Designing a minibinder against Hsp15

The binder covers a patch of beta strands and adjoining loops on heat shock protein Hsp15 from Geminicoccaceae. Valines and other nonpolar residues line the strands, with arginine, asparagine and glutamate nearby. The 87-residue binder meets this surface with helices 1 and 4. All structures and binding effects described here are predicted by computation, not measured in a laboratory.

Target: MNASELRLDKWLWHARFARSRDKAAALIQERKVRINGQLATKLHHRLRLGDVVVLNDPSAIRVMRVRGLGLRRGSATDAVELYETLAVETA

Starting binder: QRRQIVVVIRQLLPNLSEETAERLVRRARRIVRRYRRRHRGRGESERDLRRDLRRLIREFARENGQRGDQDEDEVLRALMNYFRRLQ

Modelled complex:
């Protein structure tokens, strides 16, 4: 019986796009994250399975569909199972 | 892949239809090709290319009701990355 949603900042940390919860918060506060085409402005935005996340970091612009939320921050192998990469434009 | 860049553009400029985003990429390609031909030997700076692409992005965004200069910079970065890989 898993939750149907997870806070955006926690998901970024679980998916290993940030090394810590503080770094995940920074990504959102720096306007680097979009959900379903809209800029994410709150750390506690609720992600759900099937949402599309855009992460715009210096090394790449990544578009990902949420495939899992994760009960915890797991291994790198666990992290890649939480999303499906739809597109990447690397620097 | 052309499909990937269209997906990125539509996420950054969500008011653009798939067809409109494809047109943006096609027009951007023509601009890049013109720039490459004119700078084959030595050059005008990449600054001119960025300026022309930014103007194109702004035109498409405005015609489709998009707002925000930050969206323009993100689209420009995506297009520059895309075309750099096609060299």

Each step makes substitutions in the working design, the best binder so far, and is compared with it.

The first step is Q11Y + D71Y. On helix 1, Q11 rests against the target's V52, V54 and V63, while on helix 4, D71 forms a salt bridge with the target's R34. The modelled interaction stays about the same, so the working design stands. Y11 trades V54 for L86, and Y71 only grazes R34. The bridge from D71 appears dispensable, unless Y11 makes up for it.

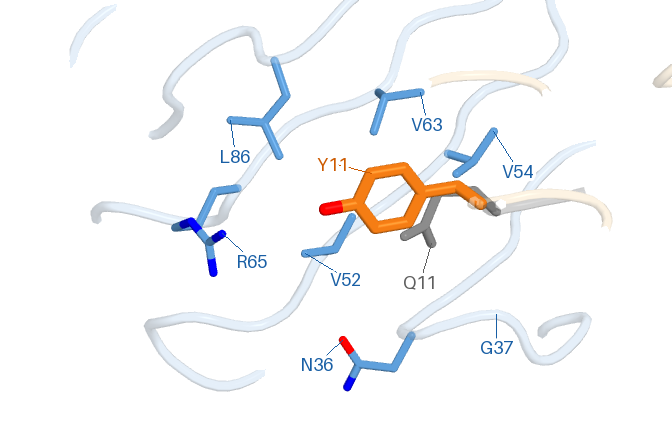
Q11Y near V52, V54, V63 and L86, with the old side chain gray, the new one orange and the target's residues blue. The close-ups each come from a single predicted structure, whose polar contacts are dashed; the discussion ignores those that don't recur across predictions.

Next comes V8S + R77K. The binder's V8 touches the target's V63, and its R77 hydrogen-bonds to the target's N56. The modelled interaction weakens, and the pair is dropped. The variant has no reliable placement on the target. Serine may offer too little nonpolar surface for V63, but the two effects cannot be separated.

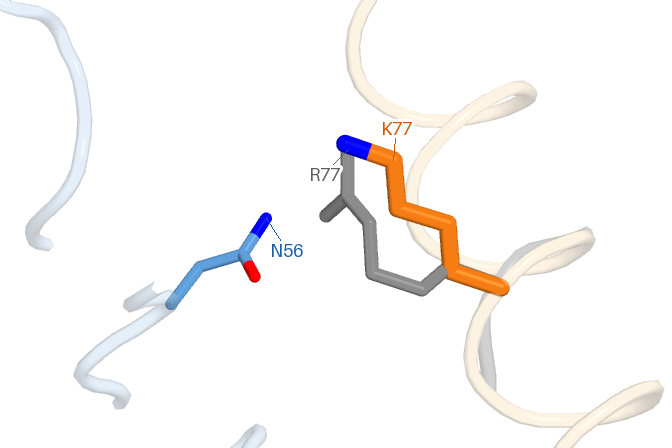
R77K beside the target's N56, with the variant overlaid on the working design's pose.

R77Q + R84F changes the same partner of N56, along with a helix 4 arginine that just brushes the target's A91. The result is a weaker modelled interaction, with no dependable binding geometry. Glutamine's shorter reach and lack of charge may matter, as may a poorly buried phenylalanine.

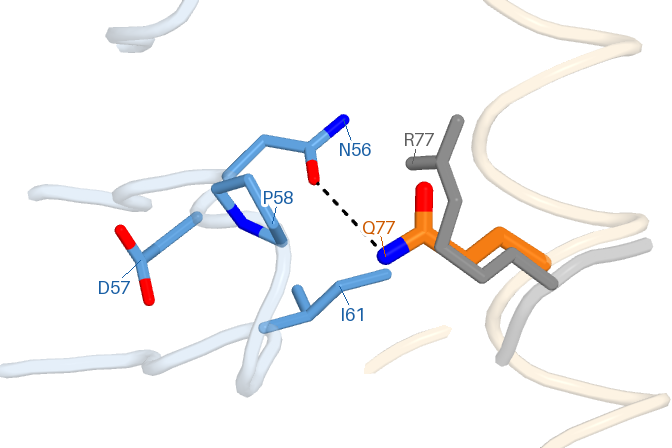
R77Q with the target's N56, D57, P58 and I61.

Q4I alters a helix 1 glutamine that lies against the target's A87. On its own, it makes the modelled interaction weaker and leaves the binder's position uncertain. Glutamine can hydrogen-bond to exposed backbone along a strand and isoleucine cannot, which may be the difference.

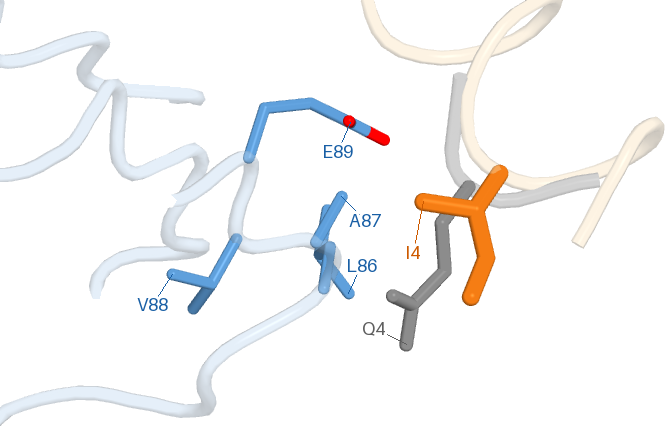
Q4I beside the target's L86, A87, V88 and E89.

In Q11V + R85L, the binder replaces both the glutamine on the target's valines and a helix 4 arginine that pairs with the target's E89. The modelled interaction gets weaker, and no clear arrangement emerges. Valine may be too short to span the patch, and leucine cannot form a salt bridge.

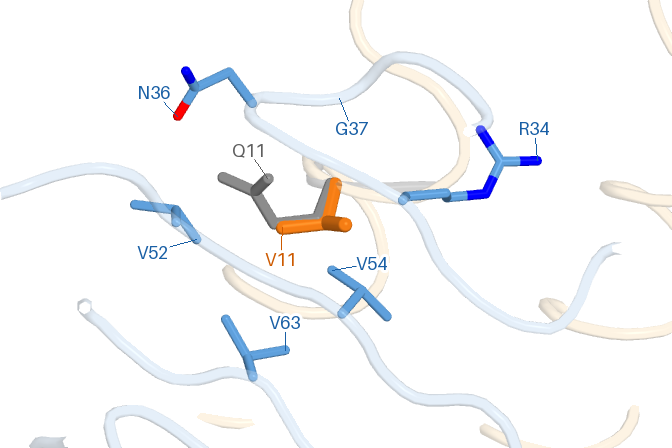
Q11V near the target's V52, V54 and V63, superimposed on the working design's pose.

V7Y + D71Y changes a helix 1 valine touching the target's A87, and again the aspartate paired with R34. There is little change in the modelled interaction, and neither substitution is kept. Y7 reaches the target's V63 and L86, while Y71 hardly meets R34. The binder's Q11, L12 and Y82 each give up contact with the target, perhaps offsetting any gain.

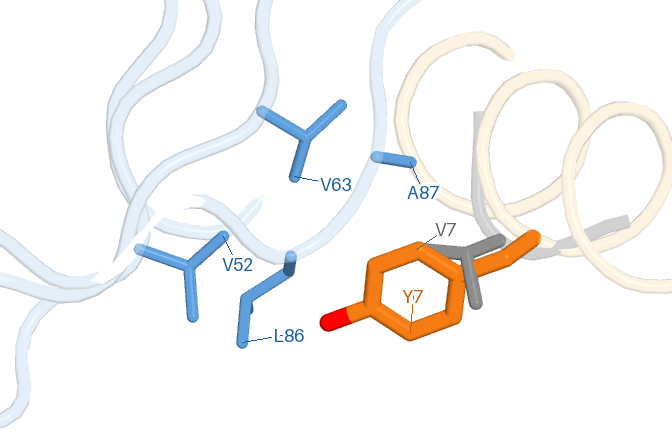
V7Y among the target's V52, V63, L86 and A87.

Q4W + R85N revisits the binder's contact with A87 and its salt bridge to E89. The modelled interaction comes out weaker, without a trustworthy pose. Tryptophan may be too bulky beside the strand, or neutral asparagine may be a poor partner for E89.

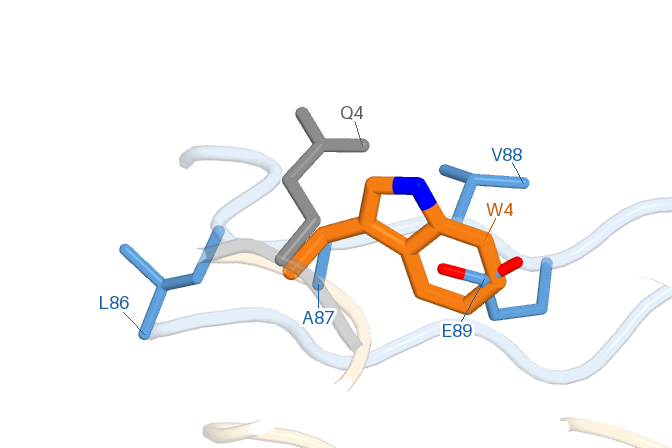
Q4W along the target's L86 to E89, overlaid on the working design's pose.

D71Y + E74R changes the helix 4 acids that pair with the target's R34. E74 also touches and hydrogen-bonds to the target's N56. This weakens the modelled interaction, and the binder finds no settled position. Since D71Y is tolerated in other pairings, suspicion falls on E74R, which would set one positive charge against another.

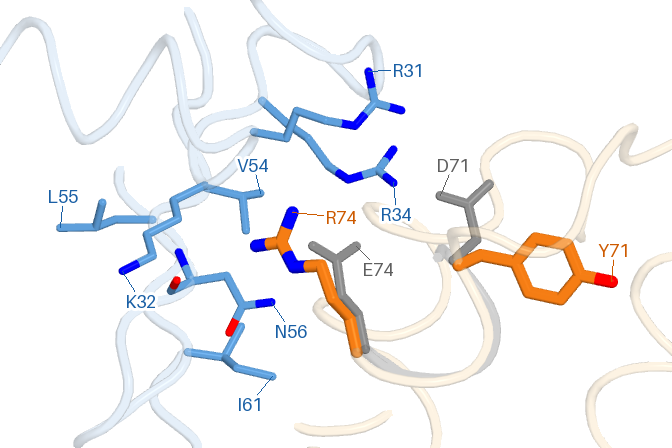
D71Y + E74R near the target's R31, R34 and N56, superimposed on the working design's pose.

V7I adds one carbon to the binder's valine over A87. The modelled interaction gets stronger, and this becomes the working design. I7 keeps A87 and also reaches the target's V63. The extra carbon probably fills a small nonpolar gap while preserving valine's branched shape.

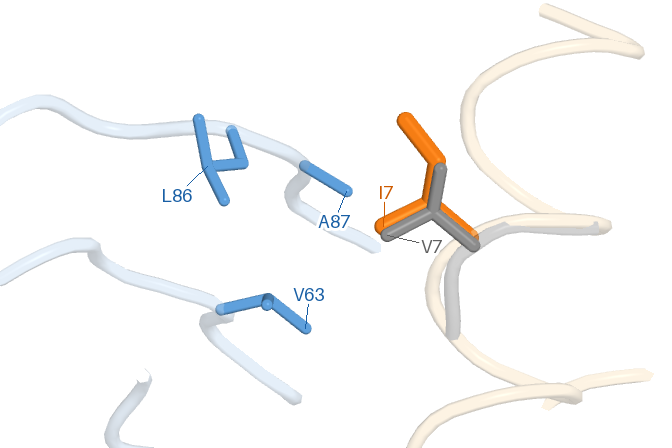
V7I with the target's V63, L86 and A87.

The next step is R77L + Y82K, both on helix 4. R77 now hydrogen-bonds to the target's N56 and the backbone of D57 and P58, and lies against I61. Y82 leans on the target's E89. The modelled interaction becomes much weaker, with no convincing pose. Leucine cannot make the arginine's hydrogen bonds, a plausible cause, though losing the tyrosine ring may contribute.

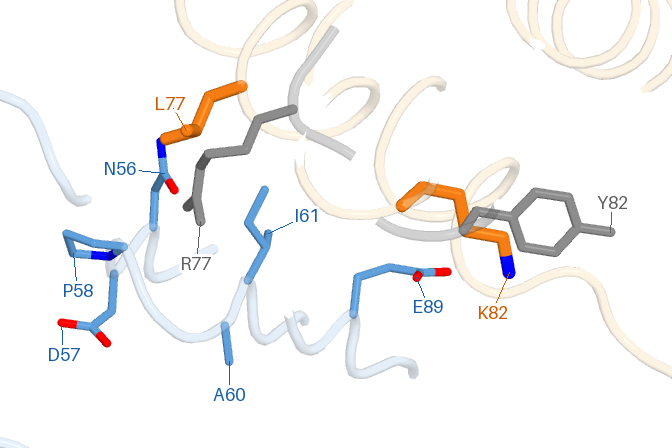
R77L + Y82K with the target's N56, D57, P58, I61 and E89.

E74R now appears alone, replacing the binder's glutamate that engages R34 and N56. A much weaker modelled interaction follows, and the binder cannot be placed reliably. Here the loss belongs to a single substitution, and repulsion from the target's R34 is the likely reason.

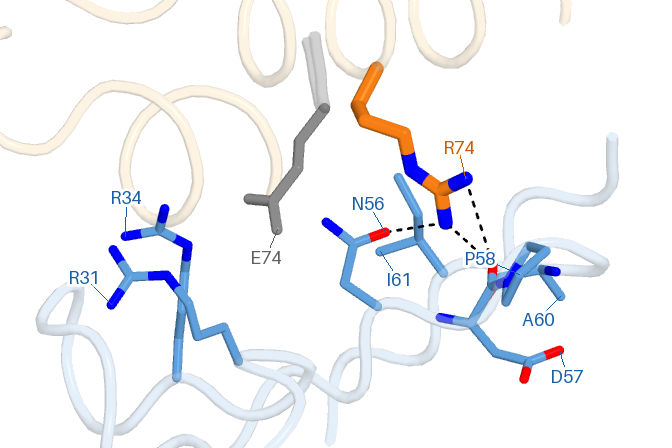
E74R near the target's R31, R34 and N56.

Q11N + E74Q + A78V + R85V spans both helices. Q11 covers the target's valines, E74 engages R34 and N56, A78 skims I61 and E89, and R85 pairs with E89 and hydrogen-bonds to T90. The modelled interaction weakens sharply, leaving the geometry unresolved. Removing charge partners for both R34 and E89 could explain this, but no one substitution can be blamed.

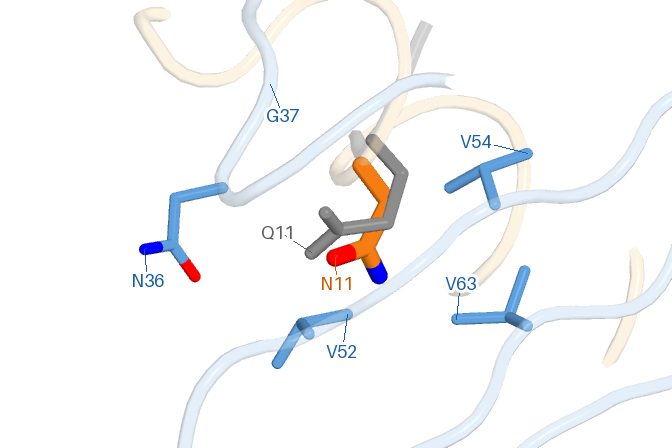
Q11N near the target's N36, V52, V54 and V63.

V8I + N81L follows. In the working design, V8 touches the target's E89, and N81 on helix 4 rests on T90 and A91. The modelled interaction gets much stronger, and both substitutions are carried forward. I8 spreads across the target's I61, V63, A87, V88 and E89, while L81 meets I61 and A91. Together they probably bury the nonpolar surface around I61 from both helices, outweighing contacts lost by the binder's I5, E74 and R85.

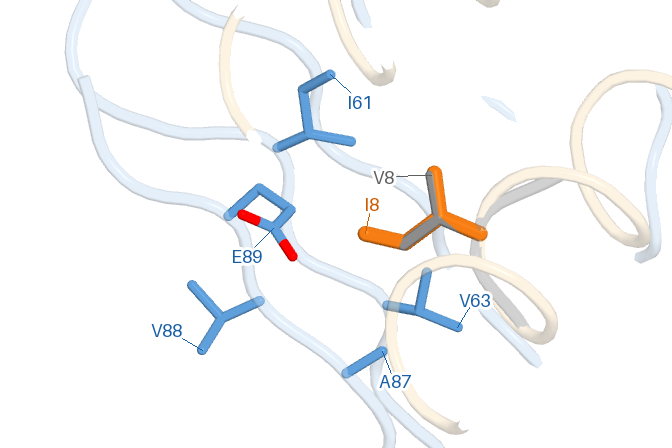
V8I among the target's I61, V63, A87, V88 and E89.

L12I + E74D changes the binder's leucine lying against R34 and its glutamate bonded to R34 and N56. The pair strengthens the modelled interaction and joins the working design. I12 and D74 keep the same partners, so the contacts do not explain the gain. Aspartate does preserve the negative charge, and its shorter chain may cost less to hold still.

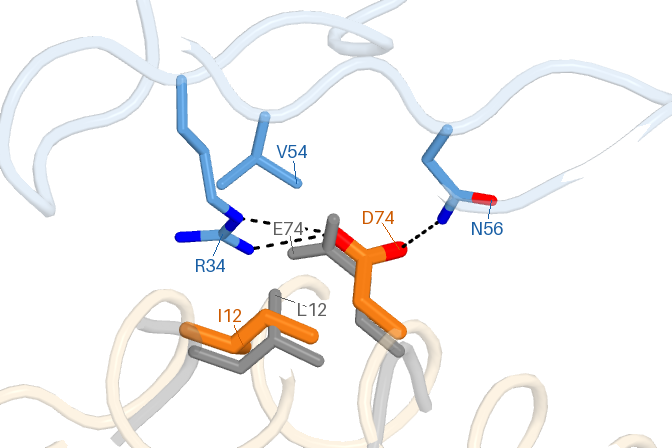
L12I + E74D with the target's R34, V54 and N56.

Next is I7L + Q70N + D74N + R85L. I7 sits on the target's V63 and A87, Q70 on helix 4 touches L39, D74 bonds to R34 and N56, and R85 pairs with E89. The modelled interaction is much weaker, and the set is discarded. L7 shifts from V63 to L86, N70 only brushes R31, and L85 makes no lasting contact. N74 holds N56 but loses the salt bridge to R34. Lost charge pairing is again a likely contributor.

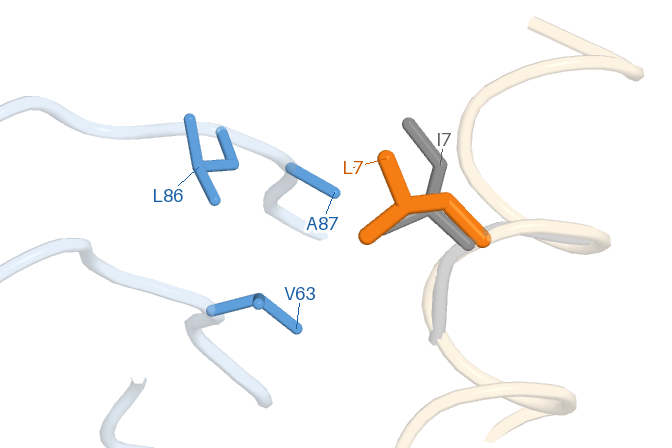
I7L beside the target's V63, L86 and A87.

In I8T + Q11Y + V75A + R77K, I8 starts on the surface around the target's I61 and V63, and Q11 on its valines. V75 on helix 4 has no persistent target contact, while R77 engages N56, D57, P58 and I61. The modelled interaction gets stronger, and the whole set is kept. T8 covers less surface but still touches V63 and adds a hydrogen bond to E89. Y11 lies on N36, V52 and V63, K77 retains N56, D57 and I61, and A75 stays off the target. The binder's I5 and I12 gain backbone hydrogen bonds to E89 and R34, while I7, L81 and Y82 lose some packing. The added hydrogen bonds may explain the gain, though the credit cannot be divided. R77K's presence here suggests that V8S was the problem in their earlier pairing.

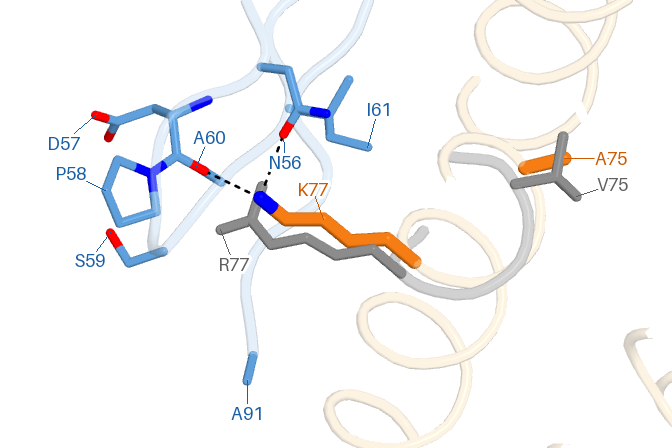
V75A + R77K near the target's N56, D57, P58 and I61.

This is the best design overall, with a modelled interaction much stronger than at the start and a confidently predicted interface. It carries V7I + V8T + Q11Y + L12I + E74D + V75A + R77K + N81L.

Final binder: QRRQIVITIRYILPNLSEETAERLVRRARRIVRRYRRRHRGRGESERDLRRDLRRLIREFARENGQRGDQDEDDALKALMLYFRRLQ

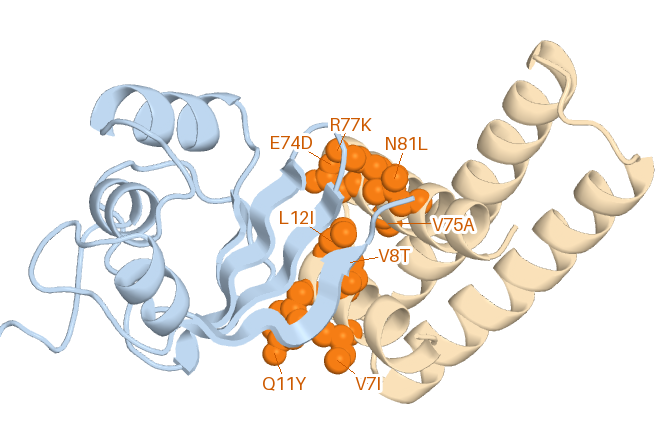
The final complex, with the target pale blue, the binder pale orange and side chains that differ from the start as orange spheres.

On helix 1, the predictions favor branched side chains over the target's strands: isoleucine at binder position 7, isoleucine or threonine at 8, and, less certainly, isoleucine at 12 against R34. Position 11 accepts glutamine or tyrosine over V52 and V63. Position 4 does best as glutamine, which in the final model hydrogen-bonds to the backbone of V88.

On helix 4, the predictions favor an acid at 74 for the target's R34 and N56, a long basic side chain at 77 for N56 and the D57 backbone, and leucine at 81 near the target's tail. The acid at 71 seems less important. They argue most clearly against arginine at 74 and isoleucine at 4. Serine at 8, shorter side chains at 11, neutral residues at 74 or 77, and replacements of R85 also accompany weaker modelled interactions, but only in combinations, so those cautions are less firm.